The target is a pyridoxamine 5'-phosphate oxidase N-terminal domain-containing protein from Ilumatobacter. The site spans helices, strands and loops, combining a cluster of arginines with hydrophobic patches, and the binder is a nanobody. Every structure and outcome here is computed; none has been measured.

Target sequence: MKLPEAYFDLLDAPVNGLLATVMSSGAPQVSPVWFLRDGDEILVSSVGGRLRERHVSANPSVAFTVVDPRNLMRYIEIRGTMTVTADPTASTRDAVCRKHGFEDGTAFDKPGTPRITLRLTPTFVVEH

Starting nanobody: QVQLQESGGGLVQAGGSLRLSCAASGHTFIIGVVGWFRQAPGKEREFVGAISWIGGSTSYADSVKDRFTISRDNAKNTVYLEMNNLKPEDTAVYYCAADDPDNYYYEEPDEYLYWGQGTQVTVSS

Co-folded model of the target and the binder:
């Protein structure tokens, strides 16, 4: 599914997105994340083996929202499926860090920290 | 990367008080939460309490609620564990741990990315 170009200004800005996942209990959980737009998909970098990765692997149904910080009535909601892929060079971490003004992404991790990429493929989009 | 160093441990009489410090250094802007854990000999590491780094919200294990207080000093990048009305059962090595803002399950030690080396607290009867 294509993402609306009218919202690329927001999706490419160094702002937080709100990522909602389903926990093993069936309950929702939502919190802010740094993210990157890759064409019509959303990427989130995570340390491998964490709870969010395990929840997404068990239930790939997610929702993702970015609110315009200059106009809180404007936001985009993206629903879809999230998949986990290995990121052995930590390329997603480094790209997300650069988006937020941090040139050296290795500052965020201990040496040898495994990184994975969470990739959201949209199935439904709401423009507000 | 973040480094953590605990201090303030020692020997204290039952009913007494002690304040532990956890000094953070390095890239401290990546910290979302600081947790306190303790481990008595022959036992598993257990959650004591946590504080969110920016918002300052605190949570505590039931066994220490109303006796322990976690606070922070943003200027010093330091978190404190103030322990009052100490009991012999509080005897343990106390660890501080830090994790990024993506941690939403504060009680789980395996979620924390950075750990101090620990400080011994001994409560005599």
């Amino acid at each position: 599914m294509k993402l609306p170009e009218a919202y690329f200004d927001l999706l490419d800005a160094p702002v937080n997105g709100l990522l909602a996942t389903v926990m093993s209990s069936g309950a929702p959980q939502v919190s802010p994340v740094w993210f990157l737009r890759d064409g019509d998909e959303i990427l989130v970098s995570s340390v491998g083996g964490r709870l969010r990765e395990r929840h997404v692997s068990a239930n790939p149904s997610v929702a993702f929202t970015v609110v315009d910080p200059r106009n809180l009535m404007r936001y985009i909601e993206i629903r879809g499926t999230m998949t986990v892929t290995a990121d052995p060079t930590a390329s997603t971490r480094d790209a997300v860090c650069r988006k937020h003004g941090f040139e050296d992404g290795t500052a965020f991790d201990k040496p040898g920290t495994p990184r994975i990429t969470l990739r959201l493929t949209p199935t439904f989009v709401v423009e507000h | 990367q973040v480094q953590l160093q605990e201090s303030g441990g020692g020997l204290v009489q039952a009913g007494g008080s002690l304040r532990l410090s956890c000094a953070a250094s390095g890239h401290t802007f990546i910290i979302g939460v600081v947790g306190w854990f303790r481990q008595a000999p022959g036992k598993e590491r257990e959650f004591v309490g946590a504080i969110s780094w920016i918002g300052g919200s605190t949570s505590y294990a039931d066994s220490v609620k109303d006796r322990f207080t976690i606070s922070r000093d943003n200027a010093k990048n330091t978190v404190y564990l103030e322990m009052n009305n100490l009991k012999p059962e509080d005897t343990a090595v106390y660890y501080c741990a830090a994790d990024d803002p993506d941690n939403y399950y504060y009680e789980e030690p395996d979620e924390y990315l950075y750990w101090g080396q620990g400080t011994q607290v001994t409560v005599s009867s």

Numbering runs sequentially along each chain, with no antibody scheme. In the starting model, binder CDR1 lies against target Phe102, Ala107 and Phe108, while acidic CDR3 residues pair with target Arg50, Arg52 and Arg54. All changes are to the binder.

## Candidate 1

What does Asp99Tyr/Asn103Asp/Glu111Gln do to the starting design?

Prediction: Affinity is expected to be far lower. Binder Asp99 and Glu111 both form salt bridges with target Arg50, and neutral replacements cannot. The candidate has no reliable pose, so the new acid at binder position 103, originally just brushing that arginine, seems a poor substitute.

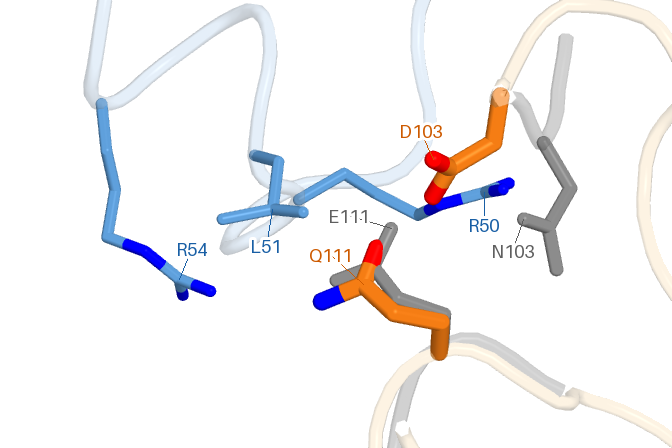
Glu111Gln and Asn103Asp are laid onto the earlier pose, with old side chains gray, new ones orange, and target Arg50, Leu51 and Arg54 blue. Here and below, any dashes link polar atoms that lie close in one sampled model; only those that persist from model to model count as bonds in the text.

## Candidate 2

How does Ile30Trp/Leu113Gly fare?

Prediction: The pair is predicted to weaken binding. Binder Ile30 rests on target Phe108, and binder Leu113 on target Val47. One side chain grows and the other disappears, but without a dependable model of the complex, neither can be blamed.

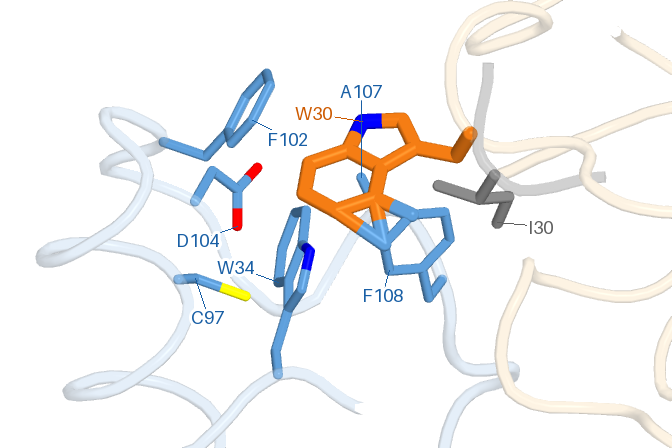
Ile30Trp is shown with target Phe102, Ala107 and Phe108.

## Candidate 3

What follows from replacing three tyrosines, Tyr104His/Tyr105Val/Tyr114Phe?

Prediction: Computed affinity is lower. Binder Tyr104 and Tyr105 cover target Leu51, and the former also hydrogen-bonds to target His55. Binder Tyr114 bonds to the backbone of target Phe108. Smaller side chains and missing hydroxyls may loosen these contacts, though the new pose is uncertain.

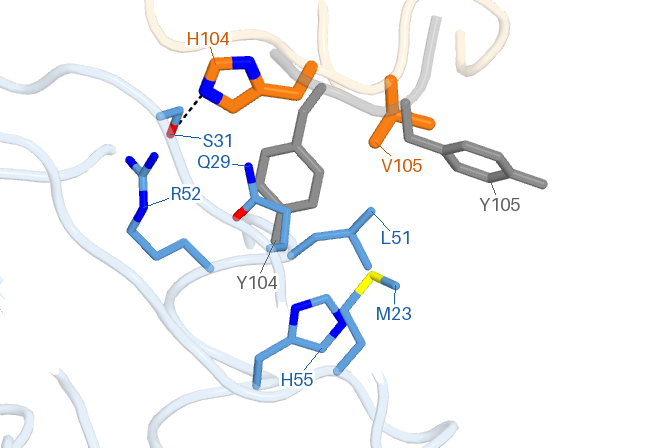
Tyr104His and Tyr105Val appear with target Gln29, Leu51, Arg52 and His55.

## Candidate 4

Where does Ile30Leu/Tyr104Trp/Glu111Lys lead?

Prediction: It is expected to weaken binding greatly, and no clear pose emerges. Binder Glu111 pairs with target Arg50 and Arg54, which a lysine would plausibly repel. The reshaped side chains at binder positions 30 and 104 may also contribute.

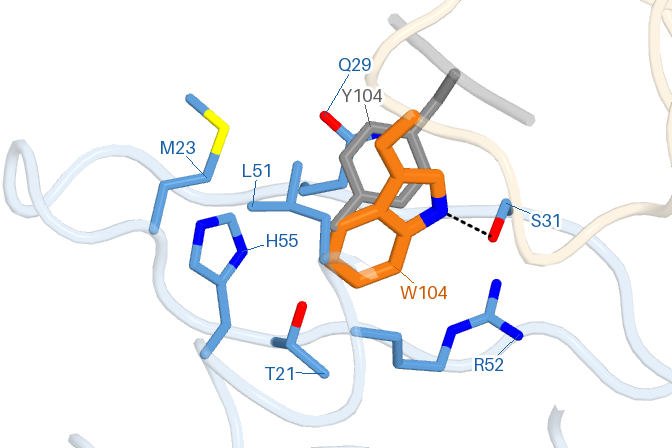
Tyr104Trp is drawn among target Gln29, Leu51, Arg52 and His55.

## Candidate 5

What is the effect of Phe29Leu/Asp102Pro/Leu113Phe?

Prediction: Modelled affinity falls steeply. The binder gives up a ring lying on target Phe102 and Phe108 and an acid paired with target Arg52, and adds bulk near target Val47. Proline could also distort CDR3, but the candidate cannot be placed reliably enough to tell.

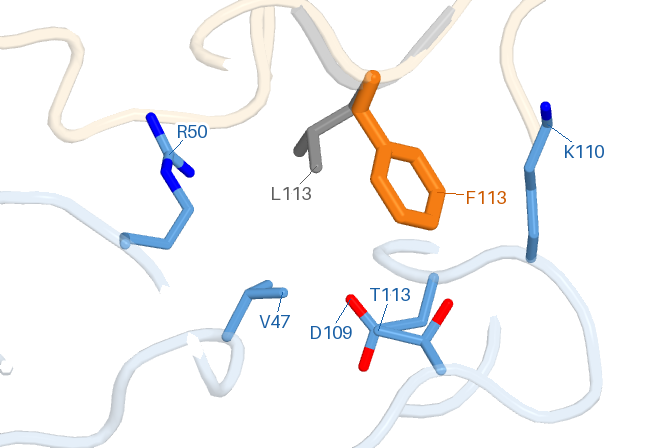
Leu113Phe is overlaid on the earlier pose beside target Val47, Arg50 and Lys110.

## Candidate 6

Do two added aromatics, Ile30Trp/Pro101Phe, alter binding?

Prediction: Computed affinity is about the same. Binder Trp30 rests on target Phe108 as isoleucine does, and neither residue at binder position 101 holds a steady contact. The extra bulk apparently finds nothing new to grip.

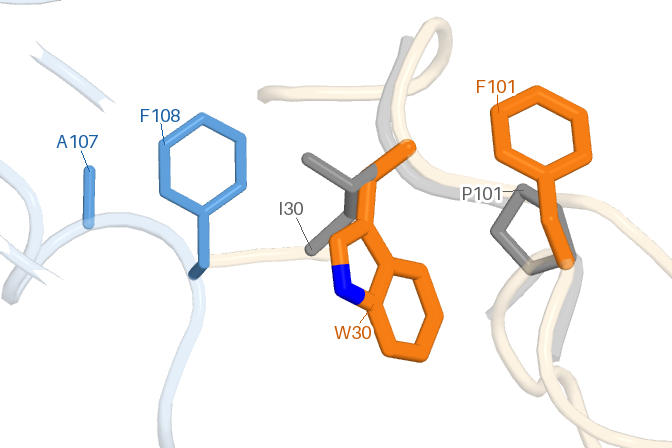
Ile30Trp and Pro101Phe are shown with target Ala107 and Phe108.

## Candidate 7

What happens with Asp99Tyr/Asp100Ser/Tyr114Asn?

Prediction: Binding is expected to weaken. Both binder aspartates pair with target Arg50, so lost charge is a likely cause. Shortening binder Tyr114, which lies on target Lys110, may matter too; the new contacts are unresolved.

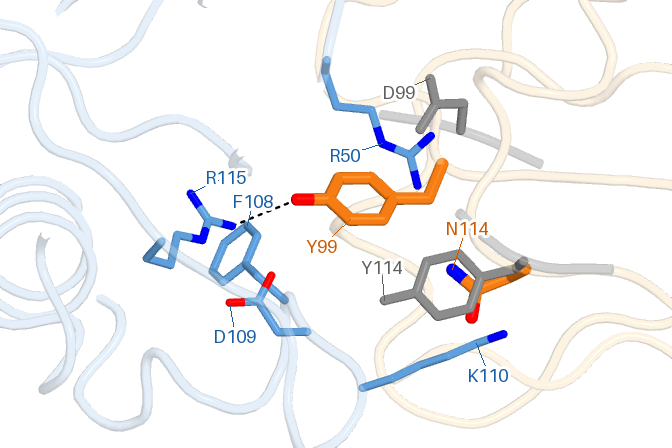
Tyr114Asn and Asp99Tyr appear with target Arg50, Phe108 and Lys110.

## Candidate 8

How does Asp102Ser/Tyr114Phe compare?

Prediction: Modelled affinity is essentially unchanged. Binder position 102 loses its salt bridge to target Arg52, and binder position 114 trades a hydrogen bond for packing against target Asp109. Binder Glu111 also loses its bridge to target Arg50. These polar contacts appear dispensable or compensated here.

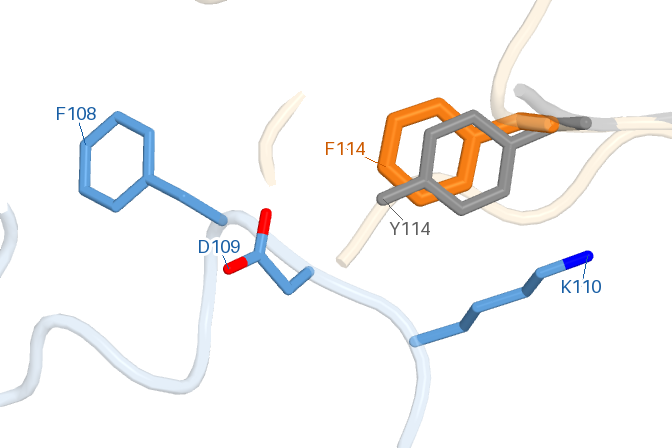
Tyr114Phe is drawn beside target Phe108, Asp109 and Lys110.

## Candidate 9

What does His27Leu/Glu111Thr do?

Prediction: Expected affinity is lower, so the starting design is still the best design so far. Binder His27 lies on target Ala107, while threonine lacks the charge and reach that link binder Glu111 to the target's arginines. With no trustworthy pose, either change could be responsible.

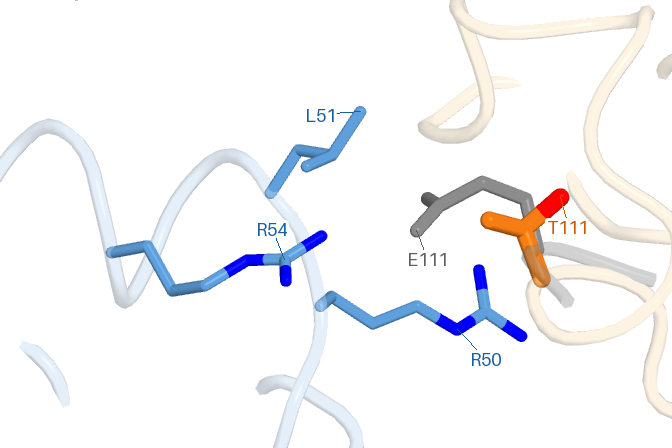
Glu111Thr is shown with target Arg50, Leu51 and Arg54.

## Candidate 10

What comes of Pro101Phe/Asp102Ser/Tyr104Ser?

Prediction: The changes are predicted to strengthen binding greatly, and all three carry forward. Binder Phe101 now lies against target Pro32, Val33 and Trp34. Binder Ser104 replaces tyrosine's broad packing with hydrogen bonds to target Gln29 and Ser31, while binder Tyr105 gains contact with target Met23 and Gln29 and a hydrogen bond to His55. The gain comes despite lost salt bridges from binder Asp100, Asp102 and Glu111.

The first two changes brought no gain in Candidates 6 and 8. Perhaps shrinking position 104 lets the loop settle so that its neighbours can engage, although no candidate tests that change alone.

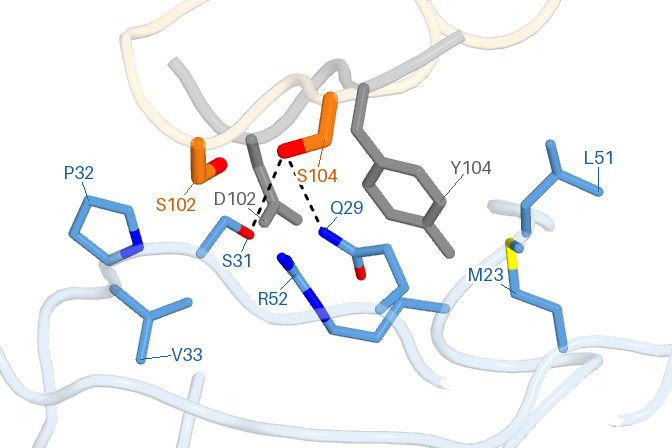
Tyr104Ser and Asp102Ser appear with target Gln29, Ser31, Pro32 and Arg52.

## Candidate 11

On this new base, what does Leu113Gly/Tyr114Phe do?

Prediction: Computed affinity is higher, making this the best design so far. Binder Gly113 gives up leucine's packing and backbone hydrogen bond with target Lys110. Binder Phe114 loses a hydrogen bond but lies along target Phe108, Asp109 and Lys110, perhaps given room by the glycine. Both changes appeared in earlier candidates that did not improve, so context seems to matter.

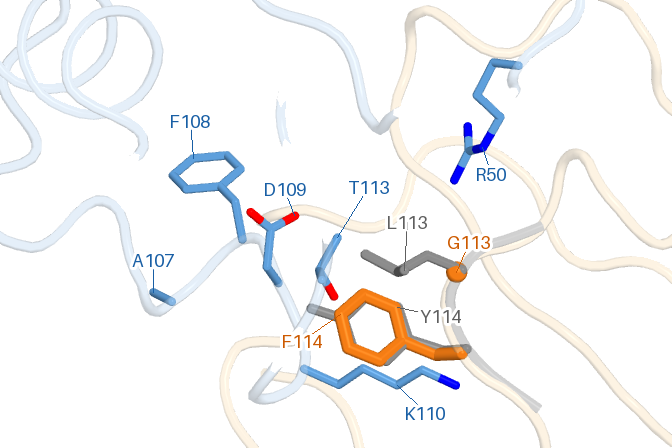
Tyr114Phe and Leu113Gly are drawn with target Arg50, Phe108, Asp109 and Lys110.

## Candidate 12

How does Phe101Pro/Glu108Tyr compare with the best design so far?

Prediction: It is expected to weaken binding. Restoring proline removes the contact with target Pro32, Val33 and Trp34. Binder Tyr108 gains packing on target Leu51, apparently too little to compensate.

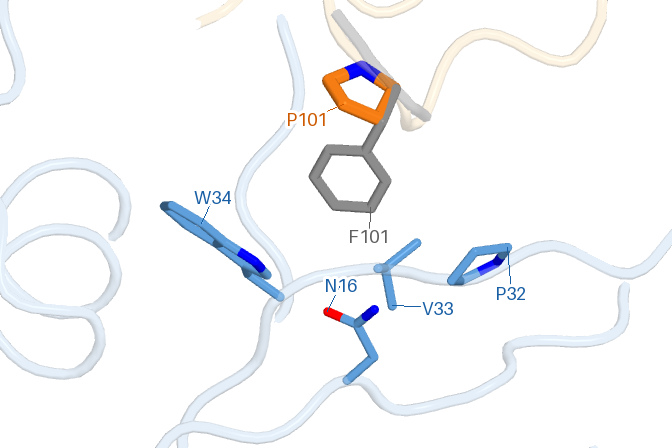
Phe101Pro is shown beside target Pro32, Val33 and Trp34.

## Candidate 13

What follows from Ser104Tyr/Gly113Ala?

Prediction: Modelled affinity is much lower. Binder Tyr104 only grazes target Gln29 and Ser31, where serine makes hydrogen bonds. Binder Ala113, like glycine, makes little contact, so the bulky tyrosine is the likelier cause, though the two are not separated.

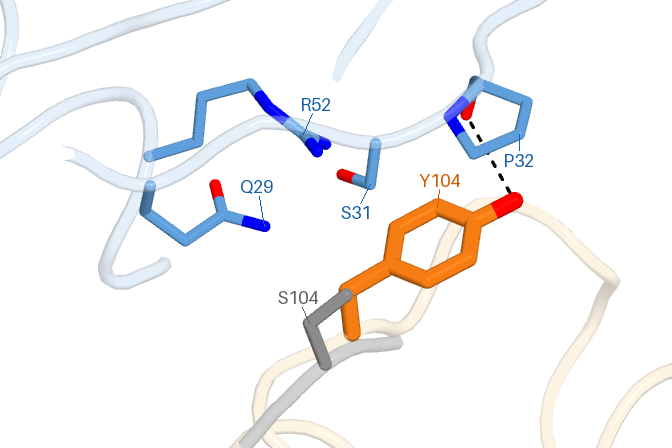
Ser104Tyr appears with target Gln29, Ser31, Pro32 and Arg52.

## Candidate 14

Where does Asp99Tyr/Ser102Trp/Glu111Val lead?

Prediction: Computed affinity drops sharply, and the pose becomes uncertain. Binder Asp99 pairs with target Arg50, and binder Glu111 packs against and hydrogen-bonds to target Arg50 and Leu51. Removing both acids probably undermines this patch, while tryptophan may crowd the loop.

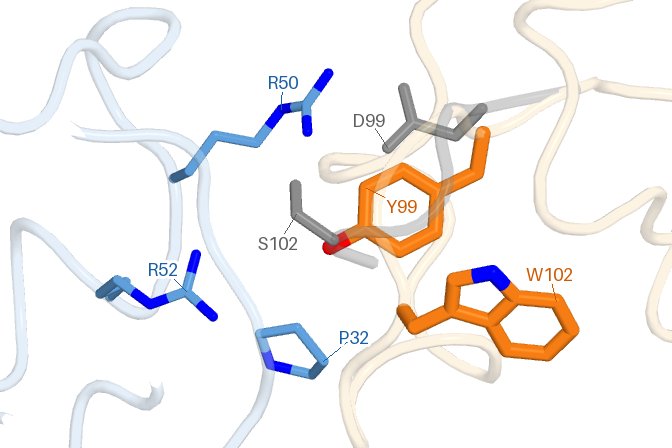
Ser102Trp and Asp99Tyr are laid onto the earlier pose near target Pro32, Arg50 and Arg52.

## Candidate 15

What is the effect of Phe101Ile/Ser104Val/Tyr105Phe?

Prediction: Expected affinity holds roughly level, and the changes are not kept. Binder Ile101 has no lasting contact, and Val104 loses serine's hydrogen bonds. Binder Phe105 keeps its packing on target Met23, Gln29, Leu51 and His55, without the hydrogen bond. The contacts do not explain why these losses cost so little, but compactness at binder position 104 may matter more than polarity.

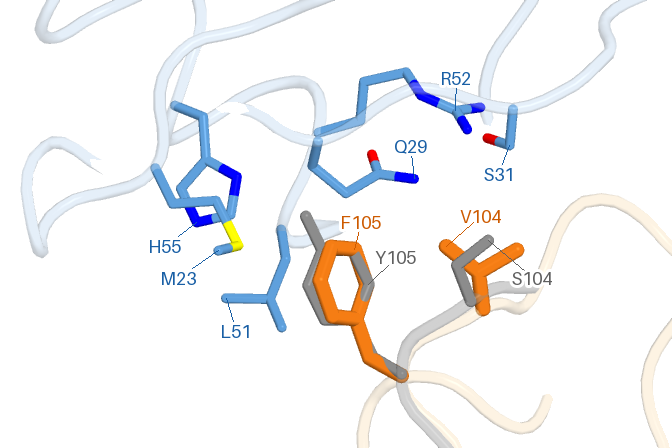
Tyr105Phe and Ser104Val are drawn with target Met23, Gln29, Ser31, Leu51 and His55.

## Candidate 16

How does Phe29Leu/Asp99Leu/Gly113Glu fare?

Prediction: This set is predicted to weaken binding severely. The new leucines lose the packing on target Phe102 and the salt bridge to target Arg50. Binder Glu113 also brings negative charge close to target Asp109. Any of these could contribute.

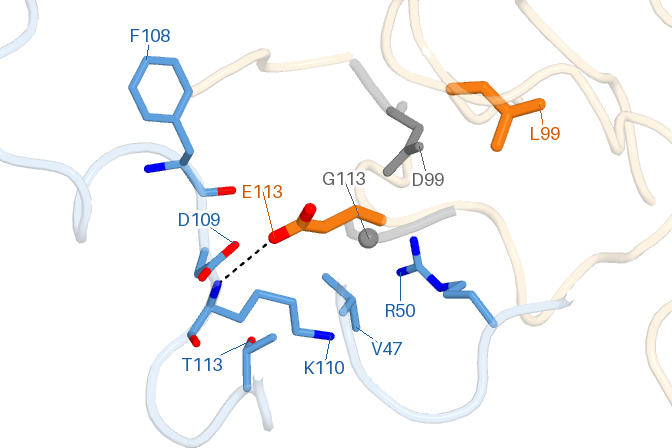
Gly113Glu and Asp99Leu are shown with target Arg50, Asp109 and Lys110.

## What the target wants

The best design overall is Candidate 11, carrying Pro101Phe/Asp102Ser/Tyr104Ser/Leu113Gly/Tyr114Phe, with predicted affinity far higher than at the start.

Final nanobody: QVQLQESGGGLVQAGGSLRLSCAASGHTFIIGVVGWFRQAPGKEREFVGAISWIGGSTSYADSVKDRFTISRDNAKNTVYLEMNNLKPEDTAVYYCAADDFSNSYYEEPDEYGFWGQGTQVTVSS

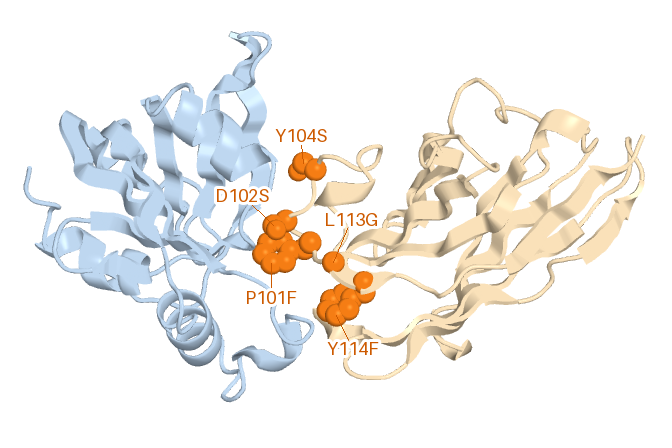
The final complex shows the target in pale blue and the binder in pale orange, with changed side chains as orange spheres.

The predictions favor acids at binder positions 99 and 111, facing target Arg50. Every candidate replacing either fares worse, though always alongside other changes. Around these acids, they favor binder rings at 29 against target Phe102, at 105 against target Met23, Leu51 and His55, and at 114 along target Phe108 to Lys110. Binder position 30 suits a hydrophobic side chain.

They also favor small residues at binder positions 102, 104 and 113, with phenylalanine at 101 reaching target Pro32 to Trp34, although isoleucine is tolerated in one combination. They argue against restoring tyrosine at binder position 104, placing positive charge by the target's arginines, or putting an acid beside target Asp109.